# Side chains at the interface of a minibinder and a GNAT acetyltransferase

The target was a bacterial acetyltransferase of the GNAT family.

Target sequence: MKKQVMNAEDIYKVLDLYINYYNKAEGSSWNEKTAYKRIHQVISMEDSFSLIVEDKTKTLGFAMGYFKQYDDIIGYTLEEIVIDHKFQNRGYGTELVKRLENYVKDMGASCVELKAVNDKMHDNFYGKIGYQDSSSFIDKVKWLD

Starting binder sequence: VRILRPYGVLFELYEENGNYQLIIRFELPDDSDDPLSDEEIDDGMRRLDEASPELREMLRQLR

The two are predicted to dock like this:
Amino acid sequence: MKKQVMNAEDIYKVLDLYINYYNKAEGSSWNEKTAYKRIHQVISMEDSFSLIVEDKTKTLGFAMGYFKQYDDIIGYTLEEIVIDHKFQNRGYGTELVKRLENYVKDMGASCVELKAVNDKMHDNFYGKIGYQDSSSFIDKVKWLD
Amino acid sequence: VRILRPYGVLFELYEENGNYQLIIRFELPDDSDDPLSDEEIDDGMRRLDEASPELREMLRQLR
Repeated sequence: MKKQVMNAEDIYKVLDLYINYYNKAEGSSWNEKTAYKRIHQVISMEDSFSLIVEDKTKTLGFAMGYFKQYDDIIGYTLEEIVIDHKFQNRGYGTELVKRLENYVKDMGASCVELKAVNDKMHDNFYGKIGYQDSSSFIDKVKWLD
Repeated sequence: VRILRPYGVLFELYEENGNYQLIIRFELPDDSDDPLSDEEIDDGMRRLDEASPELREMLRQLR
């Protein structure tokens, strides 16, 4: 019987890593229900591609996103990347991102697009590995009452 | 499913209806549930480097 791409059990494998990363390191308020929904939304998108790095049954890293069709190229939209703290602080975060870039490039992507947390630490992290502000688009938001 | 075992690193690629999941698992000799040591993490990253060309060739064949 074929395994479904990232079924419910696979999502639960990465759930604690996701929640611990964002709540402890980024000050977020994820819980099991909202994190499950977020992950399920992304992996269910057409042309999704996710990456799980693990040891035995423990998840060390997780990335998810999807290939986005443009009129002349295919890009990859990186929706989330989270890394165990032992991978952090030793340059392994950078190495994992660069390897993800190579994988999606091999699968046809001409670029990787992401939204970074708007602070100096994240700007320095992505800038050091070649990410820059888009020259073509900016994000706009309107809060609704 | 495609499974490769170069240099002690397991790759599992799952494909379904244009959706992909790649699992990379380090095959460490210790069966313990203890957290990975610094040496084990360094060794795993080195093995991933050594296995990368074979994985990349597989991914190119998908597209």

All structures and outcomes were computed rather than measured, with each mutation's effect inferred from how a structure prediction model rated the interface.

## The binder's helix and the loop before it

The first variant made two mutations in the binder's helix, D38Y and L55A. D38 had formed a salt bridge with target R90, and L55 had rested against target Y103. Predicted binding was essentially unchanged, so the starting design remained the template, the best design so far and the base for further mutations. Y38 lay against target K86 and R90, while A55 had no lasting contact. Either both original contacts were dispensable or a gain offset a loss.

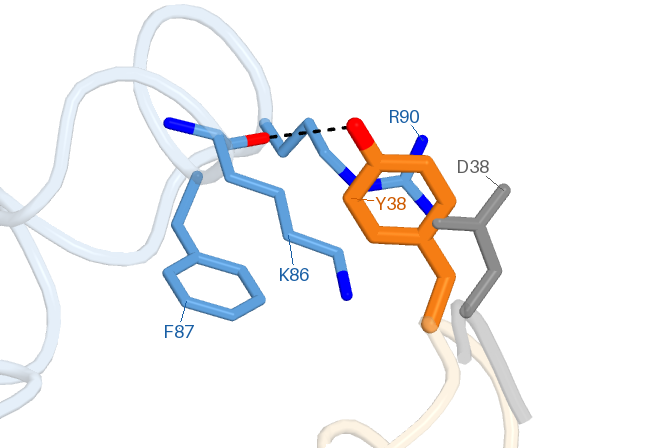
D38Y near target K86, F87 and R90, with the old side chain in gray, the new one in orange and target residues in blue. In every panel, a dashed line is a polar contact in that particular model; the discussion ignores those that don't recur across predictions.

D42E and M45F also changed the helix. D42 had made a salt bridge to target R90 and a hydrogen bond to target Y92, while M45 had touched target Y92 and E95. The variant ranked about level with the template and was set aside. E42 gave up both polar links and simply leaned on target Y92, whereas F45 kept methionine's partners and added target R99. The ring's wider reach may have compensated.

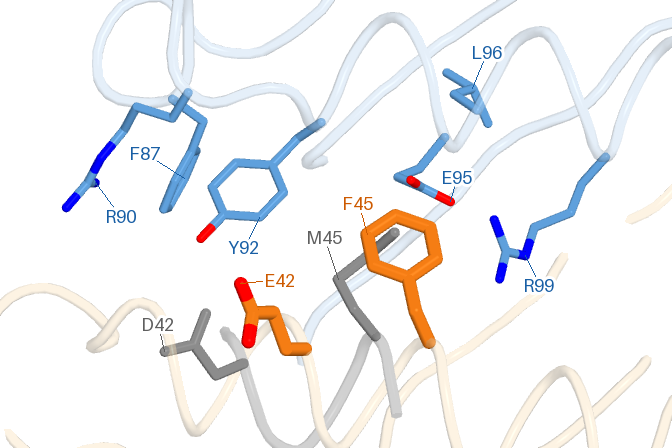
M45F and D42E beside target R90, Y92, E95 and R99.

Next came L36D in the loop, where leucine had touched target D55, and M45L, opposite target Y92 and E95. Predicted binding hardly moved, and the template stayed. D36 met target F87 and formed a salt bridge with target K58, an attraction perhaps cancelled by the like charge of target D55. L45 kept the same partners as methionine.

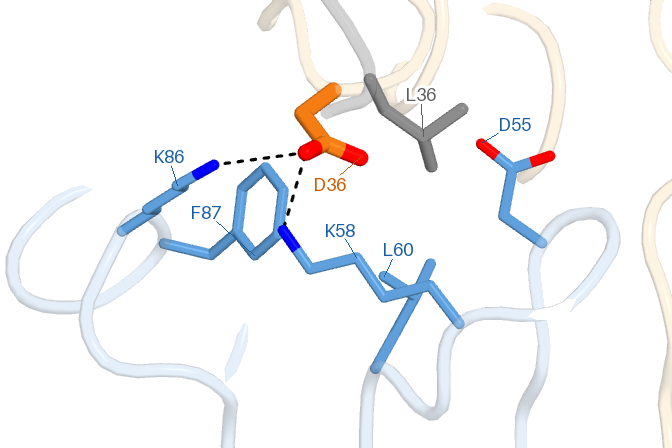
L36D among target D55, K58 and F87.

S52E replaced a helix serine that had made no consistent contact with the target. This variant was a better predicted binder and became the template. E52 formed a salt bridge with target R99, and it both touched and hydrogen-bonded to target Y103. As the only mutation, it accounted for the gain, probably because glutamate had the length and charge to engage partners beyond serine's reach.

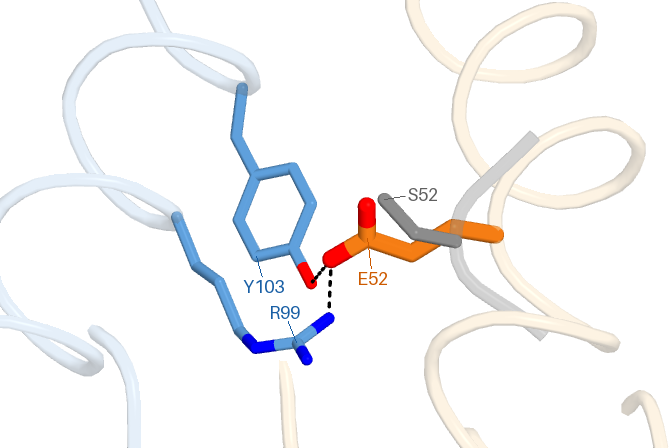
S52E with target R99 and Y103.

## The nonpolar surface shared by strand and helix

L22F was paired with L28D. L22, on the binder's third strand, had nestled against target F49, L51 and Y103, and loop residue L28 had made a backbone hydrogen bond to target K56. Predicted binding was reduced, and neither mutation was kept. F22 retained leucine's contacts, including backbone bonds to target S50 and I52, while D28 had no stable partner. The contacts did not clearly explain the decline, though a crowded ring or another acid in an already acidic loop could have contributed.

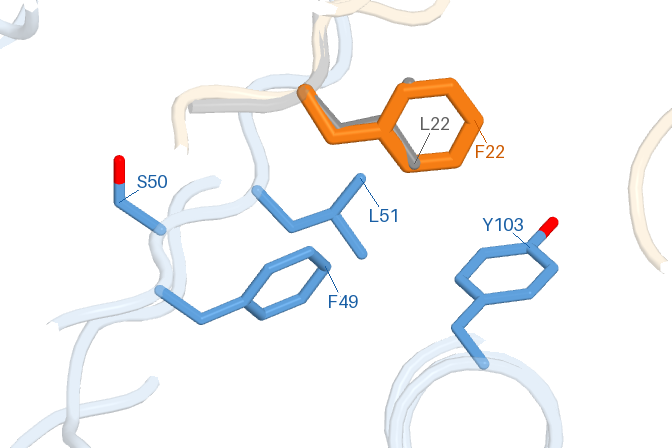
L22F against target F49, L51 and Y103.

L55F and L59Y put aromatic rings on the helix, where both leucines had touched target Y103 and L59 had also met target M107. The variant ranked far worse and was dropped. F55 lost steady contact, and Y59 lay against target D106 and M107, away from Y103. Binder R56 and R60 also lost packing against target D106, suggesting that one or both rings were too bulky for this end of the helix to settle.

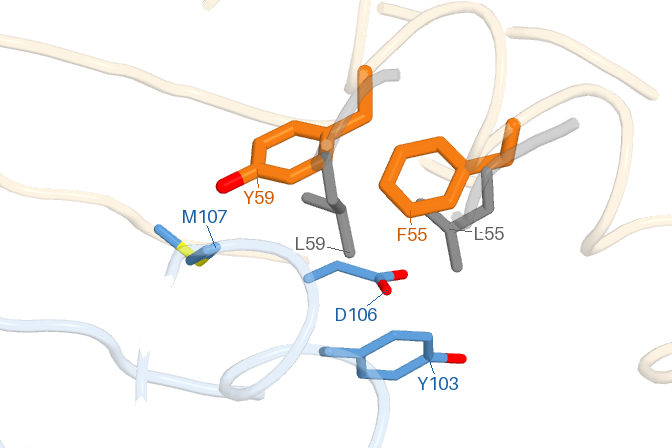
L59Y and L55F near target Y103, D106 and M107.

F26N on the third strand came with L59W on the helix. F26 had covered target V53 and L60 while pairing with the backbone of target E54, and L59 had sat against target Y103 and M107. The result was a much poorer predicted binder, leaving the template in place. The model could not position it reliably, so no new contacts could be read. Loss of nonpolar surface at binder position 26, excess bulk at 59, or both were plausible causes.

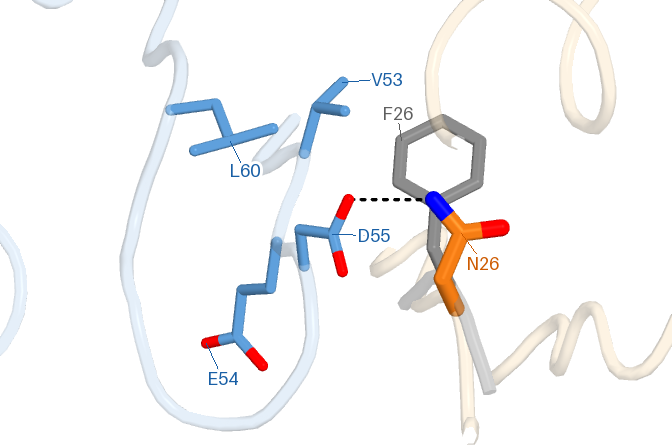
F26N with target V53, E54 and L60.

## The binder's loop and second strand

P35E changed a loop proline that had only grazed target D55 and K58. Predicted binding stayed about the same, and the mutation was not adopted. E35 formed a salt bridge with target K86, but such pairs often add little where water competes for the charges. Binder L28 also lost its backbone bond to target K56, which suggested that this bond mattered little.

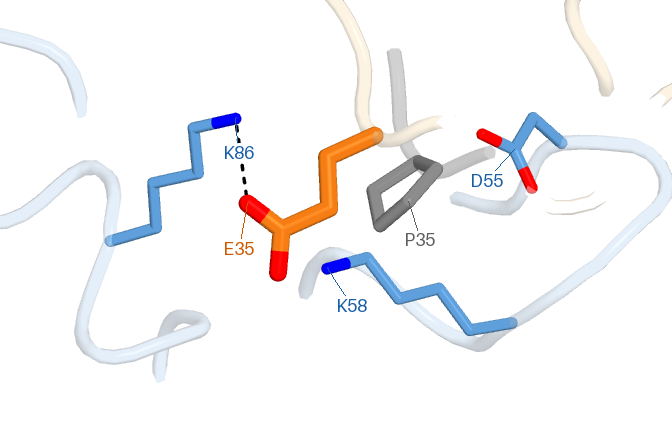
P35E near target D55, K58 and K86.

On the second strand, E16D shortened a residue that had touched target Q4 and hydrogen-bonded to the backbone of target V5. The variant ranked alongside the template without replacing it. D16 rested on target V5 without the hydrogen bond, so that link appeared dispensable.

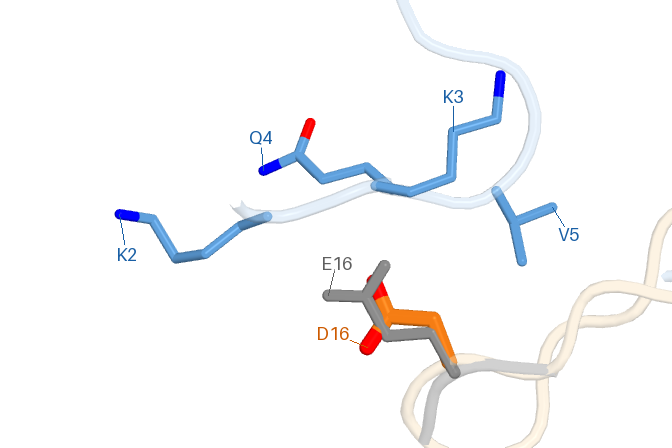
E16D beside target K3, Q4 and V5.

## The strands and the middle of the helix

L22N was combined with P35D. Strand residue L22 had contacted target F49, L51 and Y103, while P35 in the loop had brushed target D55 and K58. Predicted binding was greatly reduced, and the pair was discarded. N22 kept its backbone pairing, but both it and binder I24 lost target Y103; D35 gained a salt bridge with target K58. Since binder position 35 had tolerated an acid, a polar amide in the nonpolar patch seemed the likelier cause, although L22N was not tested alone.

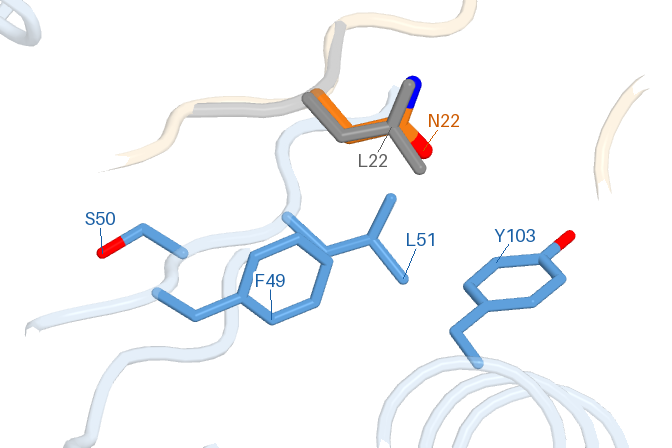
L22N against target F49, L51 and Y103.

I24Y and E52H approached target Y103 from strand and helix. I24 had lain against target L51 and Y103, and E52 had linked target R99 and Y103. This variant ranked far worse than the template, which was retained. Y24 added a contact with target V53 and a hydrogen bond to target Y103, while H52 still touched that tyrosine but lost both polar links. The lost links, a crowded Y24, or both may have outweighed the additions.

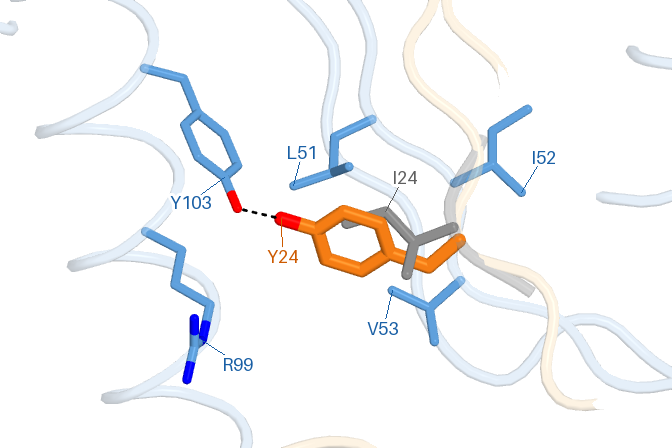
I24Y among target L51, V53 and Y103.

D38W and E52V replaced two helix acids. D38 had paired with target R90, and E52 with target R99 and Y103. The variant was a far poorer predicted binder and was not kept. No dependable binding arrangement emerged. The earlier tolerance of D38Y pointed tentatively to E52V, since valine lacks glutamate's reach and charge and suits helices poorly, but tryptophan's bulk could also have mattered.

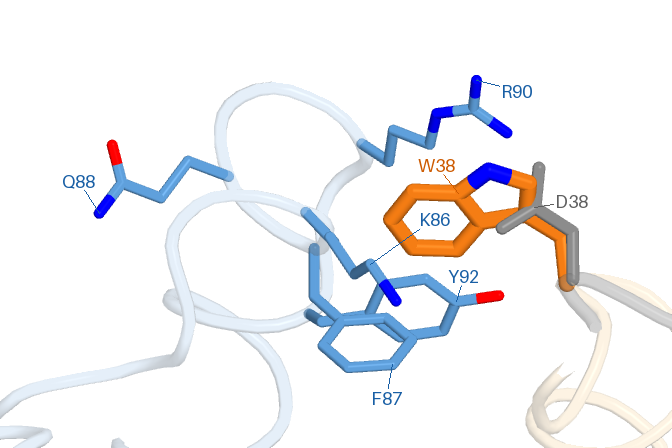
D38W near target K86, F87 and R90.

E16A and Q21W altered the second and third strands. E16 had contacted target Q4 and the backbone of target V5, and Q21 had touched target M6. Predicted binding showed little change, so the template stood. A16 made no persistent contact, whereas W21 spread across target V5, M6 and S50. This edge seemed permissive, though opposing effects could have cancelled.

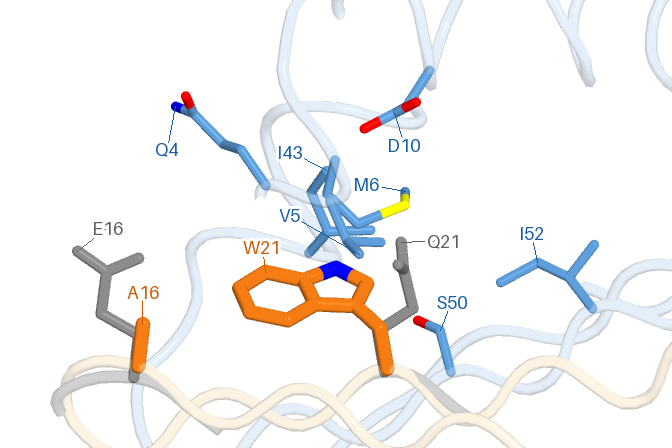
Q21W and E16A with target Q4, V5, M6 and S50.

I24H and E52D changed the strand residue that had touched target L51 and Y103 and the helix residue that had bridged target R99 and Y103. Predicted binding was sharply reduced, and both were left behind. The binder's placement was too uncertain to assign contacts. Histidine may have been too polar for the patch, and aspartate too short despite keeping the charge, but the two effects could not be separated.

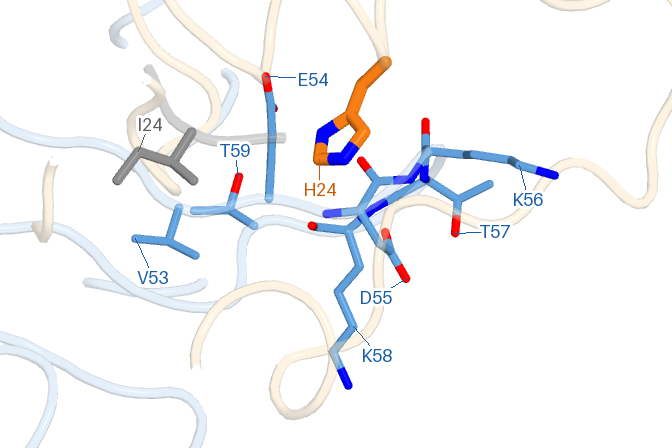
I24H, with the variant laid onto the template's pose, shown with target V53, E54, D55 and K56.

E16Y put a ring where the second strand's glutamate had met target Q4 and V5. The ranking was much the same, and the template kept E16. Y16 lay along target K3, Q4 and V5. With aspartate, alanine and tyrosine all tolerated, this side chain probably contributed little.

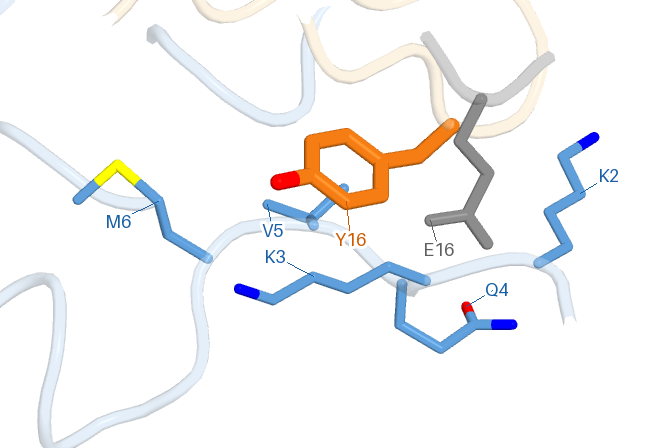
Y16 from the E16Y mutation beside target K3, Q4 and V5.

## Around target E54, D55 and F87

I23M changed a third-strand residue that had rested on target I52 and E54. Predicted binding was effectively unchanged, and the mutation was not carried forward. M23 touched the same two residues, so its extra length apparently offered nothing.

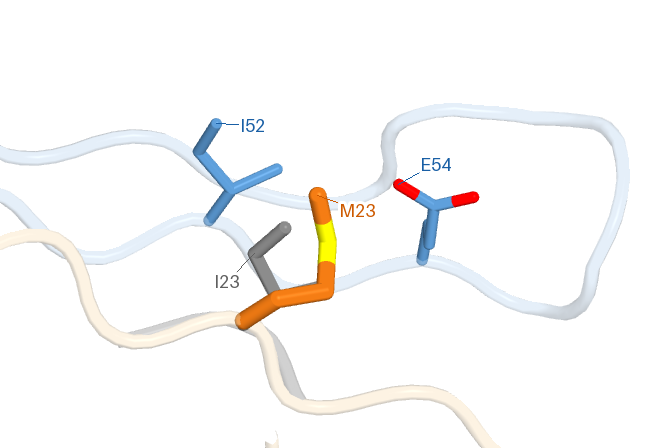
I23M with target I52 and E54.

I23T, at that same site over target I52 and E54, was joined by L36M, where the loop leucine had touched target D55. Predicted binding improved, and both mutations entered the template. T23 contacted only target E54, while M36 kept target D55 and gained a backbone hydrogen bond to target K86. Threonine suits strands and may have favored its polar neighbor, or methionine may have seated the loop better; neither was tested alone.

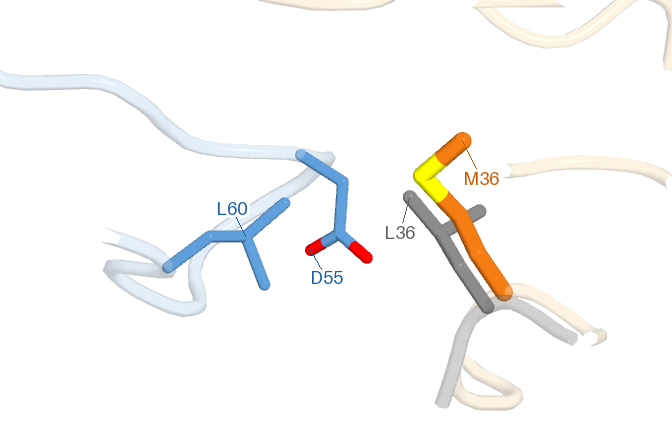
L36M near target D55 and L60.

I41L and L62V lay toward opposite ends of the helix. I41 had contacted target K86, F87 and Y92, while L62 had scarcely reached target M107. The variant ranked better and became the template. L41 sat against target F87 and Y92, V62 remained marginal, and binder R63 gained contact with target F67. Leucine's preference for helices or a resettled chain end might have helped, but the contacts did not decide between them.

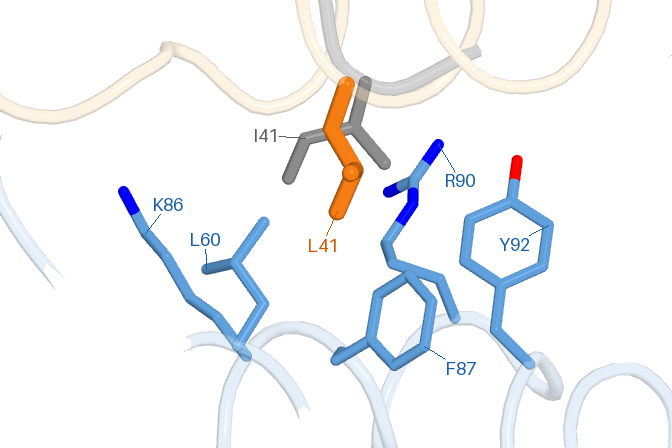
I41L among target K86, F87 and Y92.

F26H was tried with M36L, which restored the loop's leucine. Strand residue F26 had covered target V53 and L60, and M36 had met target D55 and K86. This was a much poorer predicted binder, so the template was kept. H26 preserved backbone pairing with target E54 but exchanged its nonpolar partners for target D55. L36 retained methionine's contacts and added target K56. Losing phenylalanine's packing seemed the likelier cause, consistent with the variant containing F26N, although the reversal may have contributed.

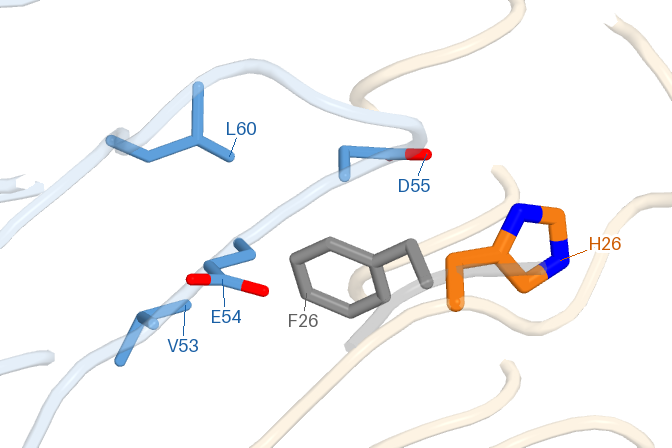
F26H with target V53, E54, D55 and L60.

## The whole interface

The best design carried I23T, L36M, I41L, S52E and L62V. It ranked far better than the start, and its interface was predicted with confidence.

Final binder sequence: VRILRPYGVLFELYEENGNYQLTIRFELPDDSDDPMSDEELDDGMRRLDEAEPELREMLRQVR

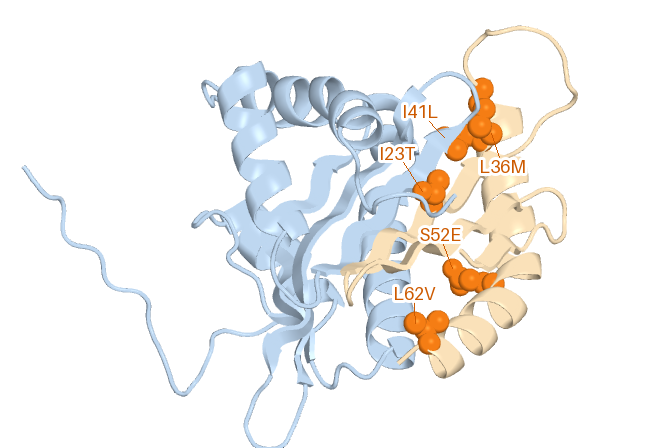
The final complex, with the target in pale blue, the binder in pale orange and side chains that differ from the start as orange spheres.

The predictions favored a binder strand paired with the target's backbone from S48 to E54 and carrying nonpolar side chains: L22 and I24 against target L51 and Y103, and F26 against target V53 and L60. On the binder's helix, they favored leucine at 59 against target Y103 and M107, and glutamate at 52 reaching target R99 and Y103, the only gain traced to a single mutation. Complementary charges lined that helix, with binder D38 and D42 facing target R90 and binder R56 and R60 facing target D106, though neither bridge to R90 appeared essential.

Binder T23 with M36, and L41 with V62, were favored as pairs, while positions 16, 21, 35 and 45 accepted some variety. The predictions argued against polar replacements at binder positions 22, 24 and 26, bulky rings at 22, 24 and 59, and giving up E52, with the caution that each of these was tested alongside a second mutation.